Shaping an antibody against an RWD domain-containing protein

The starting design is an antibody Fv that sits across loops and helices of an RWD domain-containing protein from the ananassae subgroup.

Target: MNHETVQKSDAKMRSSELRTLEILGYPVRIVQSEPRFKVEVIVKSSNFDQVGSPDPRVGCTLLFTCPDQYPQAPPTVRIVKKRNFPDFLDLLMLTEFGRLKGSGRGRQQIVRMVTKARALVEQMARQMKKELRLFQDAEELDVL

Starting design: VH: EVQLVESGGVLVKPGGSLKLSCAASGFKIKRSWISWVRQTPEKRLEWVATIGPISDLLYYTDDVKGRFTVSRDNARNNLFLQMSHLRSEDTGIYYCSRLRLGGYLQFWGRGTTLTVSS VL: DIQMTQSPTSLSVSVGETVTITCRISENSGNYIAWYQQKEGKSPQLLVYAASKLADGVPSRFSGSGSGTQYSLKINSLQSEDFGNYYCQHLLFFPATFGGGTKVEIK

H: and L: mark the antibody's heavy and light chains, unprefixed residues belong to the target, and numbering is sequential along each chain. Every structure and every verdict on binding here is computed, not measured.

CDR-H2 and CDR-L3 meet the stretch from Asn84 to Phe88, anchored by backbone hydrogen bonds. CDR-H1 and CDR-H3 lie against the helix carrying Phe135, while CDR-L1 reaches Arg83. Each step is compared with the reference, the best design so far.

What happens when H:W33F shrinks the ring resting on Glu131 and Phe135, while L:F94T replaces a residue that touches Asn84 and bonds to it through the backbone? The design ranks far worse and is dropped. No reliable pose emerges. Lost aromatic surface may be responsible, at either position.

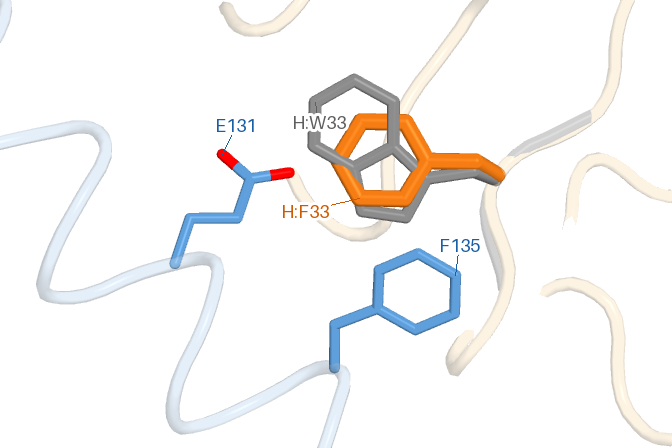
H:W33F is overlaid on the reference pose, with the old side chain gray, the new one orange, and target residues Glu131 and Phe135 blue. Here and below, any dashes link polar atoms that lie close in one sampled model; the text goes by what most predictions agree on, which may be fewer bonds.

What if H:Y59F removes a hydroxyl from the ring lying on Asn84, Phe85 and Pro86, and L:F94Y adds one to the ring touching Asn84? The modelled interaction gets much stronger, and this becomes the reference. H:Phe59 also reaches Met128, while L:Tyr94 keeps the backbone bonds. Elsewhere, H:Trp33 gains Leu132, L:Tyr32 bonds to the Ser53 backbone, and H:Leu101 stops packing against Glu139. A less polar ring plausibly suits the hydrophobic patch, though the credit cannot be divided.

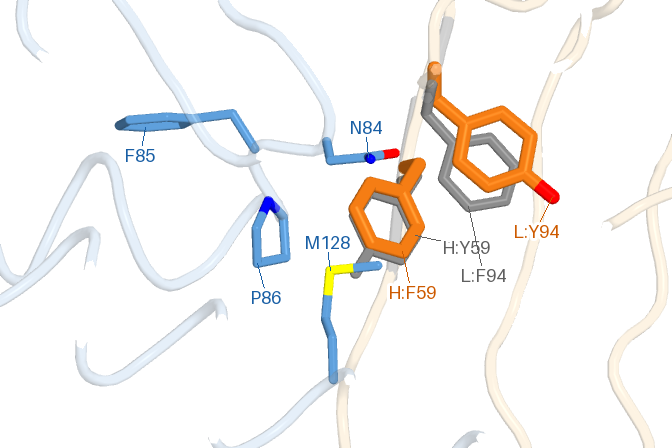
H:Y59F and L:F94Y appear with target residues Asn84, Phe85, Pro86 and Met128.

How does H:F59L fare, replacing the ring against Asn84, Phe85, Pro86 and Met128? It ranks far worse, so phenylalanine stays. The antibody can no longer be placed with confidence, which suggests that this patch needs a broad, flat ring as well as hydrophobicity.

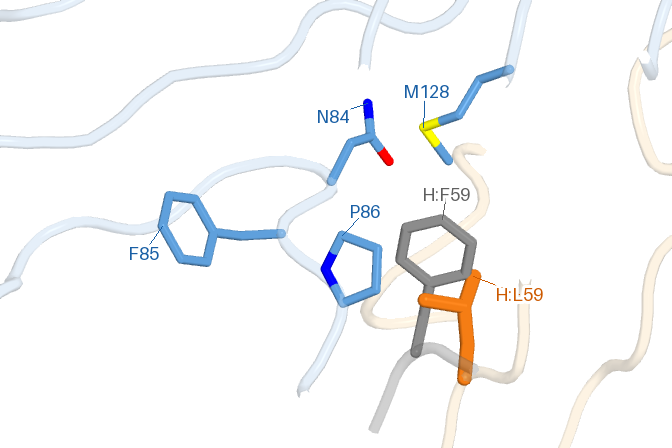
H:F59L is shown beside target residues Asn84, Phe85, Pro86 and Met128.

What does H:W33Y do, where tryptophan now touches Leu132 and Phe135? The ranking hardly moves, and the reference stands. Tyrosine keeps only Phe135, and the light chain loses contacts with Phe48, Ser53 and Arg57. A smaller ring on Phe135 apparently suffices.

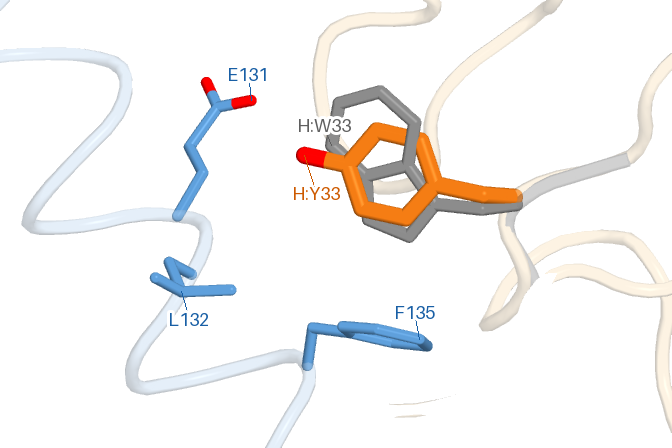
H:W33Y appears with target residues Glu131, Leu132 and Phe135.

What follows from H:R98K, at a residue now salt-bridged to Glu139, together with L:Y94H, at the backbone link to Asn84? The modelled interaction gets weaker, and neither change is kept. Both new residues preserve those bonds, but L:Phe93 loses Phe48 and Arg83. Histidine may unsettle its neighbour, although lysine could contribute too.

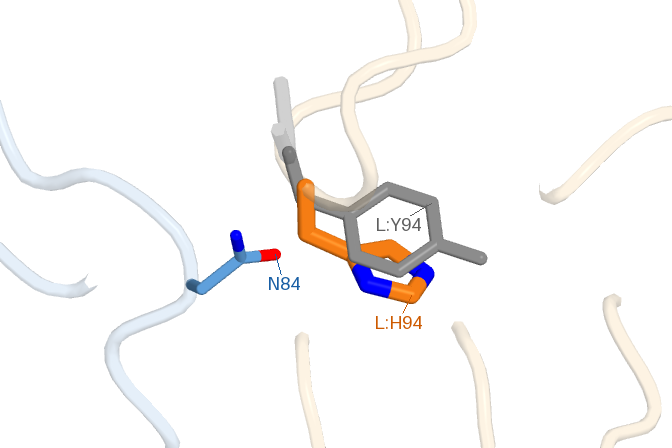
L:Y94H is shown with target residue Asn84.

H:Ser55 hydrogen-bonds to Gln127 and Glu131, and L:Pro95 grazes Lys82, so how do H:S55D and L:P95V fare? They rank far worse and are discarded. No dependable pose is found. Aspartate may repel Glu131, and losing proline may loosen CDR-L3.

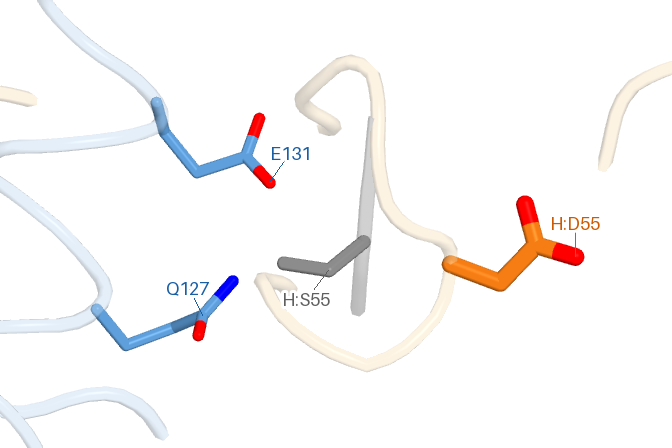
H:S55D appears beside target residues Gln127 and Glu131.

What is the effect of L:Y94P, at the residue whose backbone bonds to Asn84? The modelled interaction gets much weaker, so tyrosine remains. The binding geometry is left uncertain. Proline lacks a backbone amide hydrogen and restricts loop shape, either of which could break the pairing.

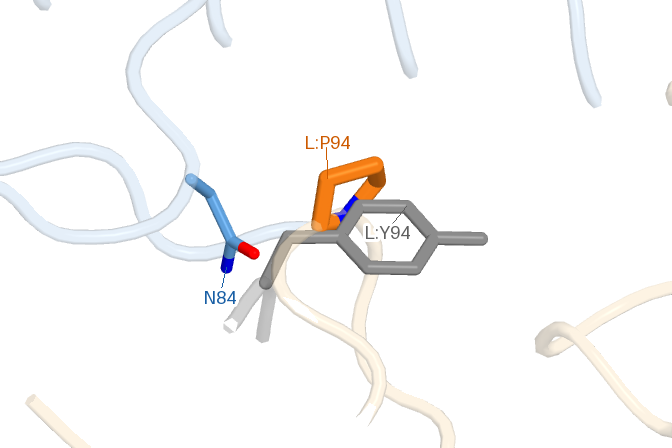
L:Y94P is shown with target residue Asn84.

What if L:Y94W, at that same Asn84 link, accompanies H:L57H, where leucine nestles among Pro86, Phe88, Met124 and Glu131? This pair ranks far worse and is set aside. It yields no trustworthy pose. Histidine may be too polar for its largely hydrophobic surroundings, or tryptophan too bulky.

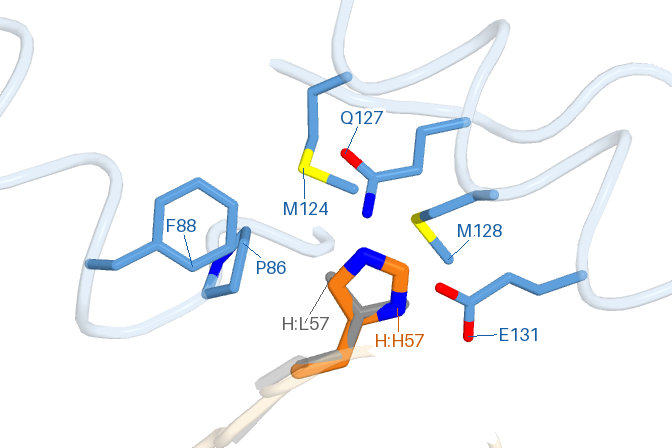
H:L57H is overlaid on the reference pose among target residues Pro86, Phe88, Met124, Gln127, Met128 and Glu131.

How about L:E27G, at the salt bridge to Arg83, with L:L92F, where leucine leans on Arg57? The reference stays, as the variant ranks far worse. Phenylalanine still meets Arg57, but glycine makes no lasting contact and H:Leu57 loses Glu131. The missing bridge, a more flexible loop or the larger ring could each be responsible.

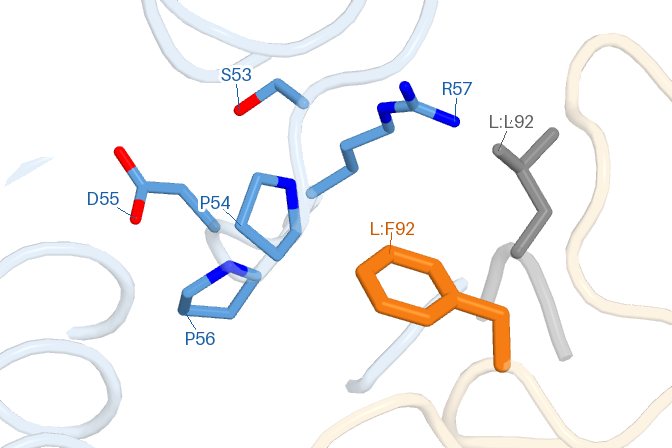
L:L92F appears beside the target stretch from Ser53 to Arg57.

What comes of H:F59S, on the patch around Pro86 and Met128, plus H:R100S, where arginine only brushes Phe135 and Glu139? The modelled interaction gets far weaker, and both are dropped. No convincing pose remains. Since leucine also fares badly in place of H:Phe59, losing that ring is probably explanation enough.

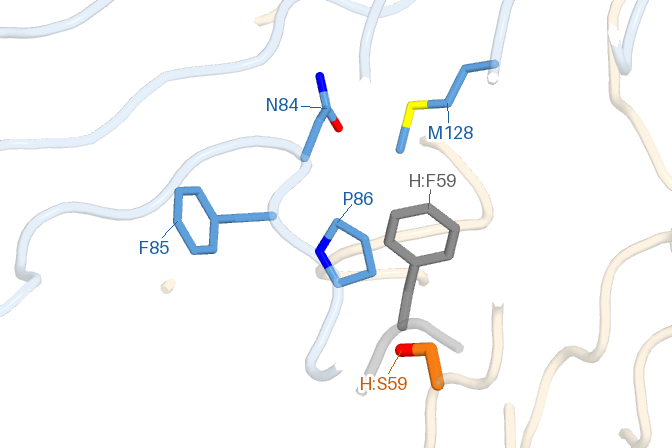
H:F59S is shown with target residues Asn84, Phe85, Pro86 and Met128.

What happens when H:L101I moves the branch point of a side chain touching Gln136? The design ranks about the same and is not adopted. Isoleucine reaches Phe135 and Glu139 as well, a reminder that wider contact need not improve a design.

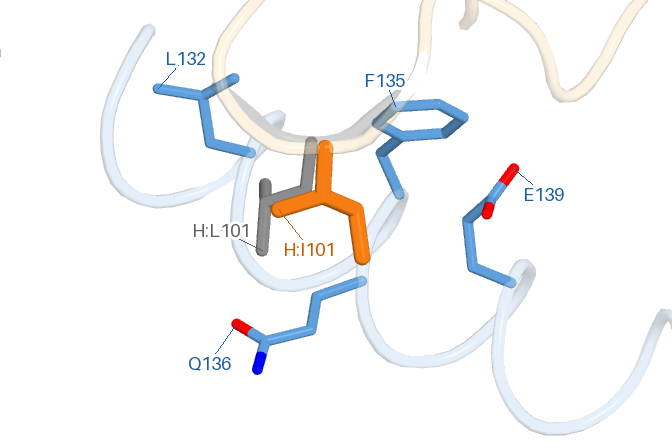
H:L101I appears with target residues Leu132, Phe135, Gln136 and Glu139.

How does H:L99V fare, shortening a residue that just skims Phe135 and Glu139? It ranks better and becomes the reference. Valine only grazes Phe135. H:Asp56 gains Phe88, while H:Ile54 loses Leu134 and H:Ser55 loses its bonds to Gln127 and Glu131. These contacts do not explain the gain.

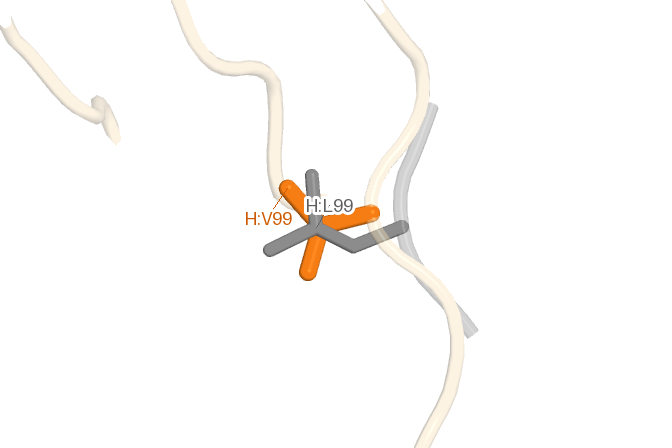
H:L99V is shown with no target residue close enough to draw.

What does L:Y94N do, putting a small amide at the backbone link to Asn84? It ranks far worse, and tyrosine is retained. The backbone-to-backbone bond survives, but the other bond to Asn84 goes. Heavy-chain contacts with Pro86, Phe88 and Phe135 are lost, while H:Trp33 gains Glu131 and L:Tyr32 gains Ser53 and Pro54. The tyrosine ring may help set how the whole antibody sits.

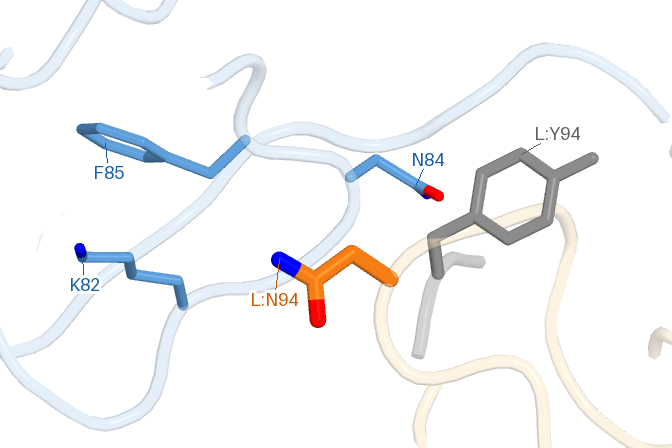
L:Y94N appears with target residues Lys82, Asn84 and Phe85.

What if H:L101V trims the side chain now on Phe135 and Gln136, while L:E27Y replaces the salt-bridge partner of Arg83? The modelled interaction gets stronger, giving a new reference. Valine touches Phe135, Gln136 and Glu139. Tyrosine rests on Phe48 and hydrogen-bonds to its backbone and to Asp49, while L:Asp1 takes over the bridge to Arg83. This foothold may explain the gain, but neither change is tested alone.

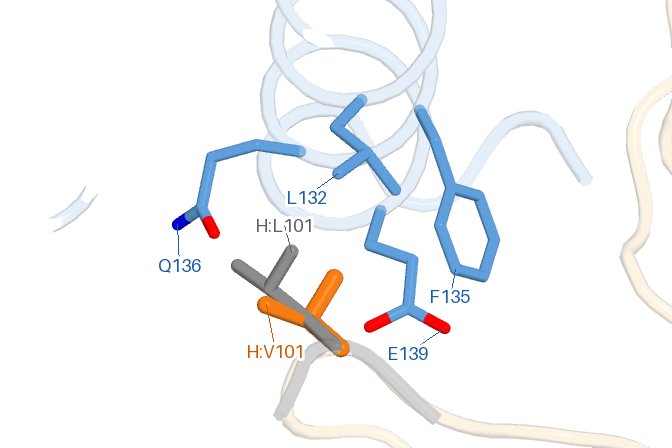
H:L101V is shown with target residues Leu132, Phe135, Gln136 and Glu139.

What results from L:Y32E, at a residue in faint contact with Ser53? The ranking is essentially level, so the reference holds. Glutamate forms a salt bridge with Arg57, and the H:Val101 backbone bonds to Glu139, but L:Leu92 loses Arg57. Gains and losses may cancel.

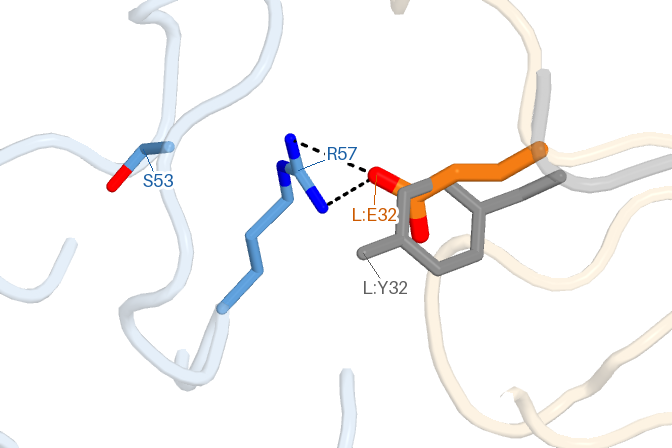
L:Y32E appears with target residues Ser53 and Arg57.

The best design carries H:Y59F, H:L99V, H:L101V, L:E27Y and L:F94Y. It ranks far better than the start, and its interface is predicted with confidence.

Final design: VH: EVQLVESGGVLVKPGGSLKLSCAASGFKIKRSWISWVRQTPEKRLEWVATIGPISDLLFYTDDVKGRFTVSRDNARNNLFLQMSHLRSEDTGIYYCSRVRVGGYLQFWGRGTTLTVSS VL: DIQMTQSPTSLSVSVGETVTITCRISYNSGNYIAWYQQKEGKSPQLLVYAASKLADGVPSRFSGSGSGTQYSLKINSLQSEDFGNYYCQHLLFYPATFGGGTKVEIK

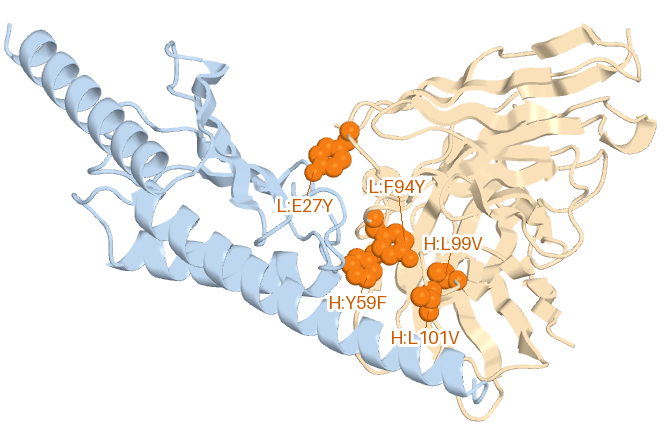
The final complex shows the target in pale blue, the antibody in pale orange, and side chains that differ from the start as orange spheres.

The predictions favor a binder centred on Asn84 to Asp87, with backbone bonds from L:Tyr94 and H:Leu58 and an aromatic H:Phe59 reaching Met128. Hydrophobic H:Leu57 and L:Phe93 flank this core. Along the helix, they favor tryptophan or tyrosine at H:33 against Phe135, valine at H:99 and a branched hydrophobic residue at H:101, with H:Arg100 pairing with Glu139. L:Tyr27 extends the interface to Phe48 and Asp49.

They most clearly disfavor losing the ring at H:59 and placing proline or asparagine at L:94. Aspartate at H:55, histidine at H:57 and glycine at L:27 also look risky, though each is seen only alongside another change.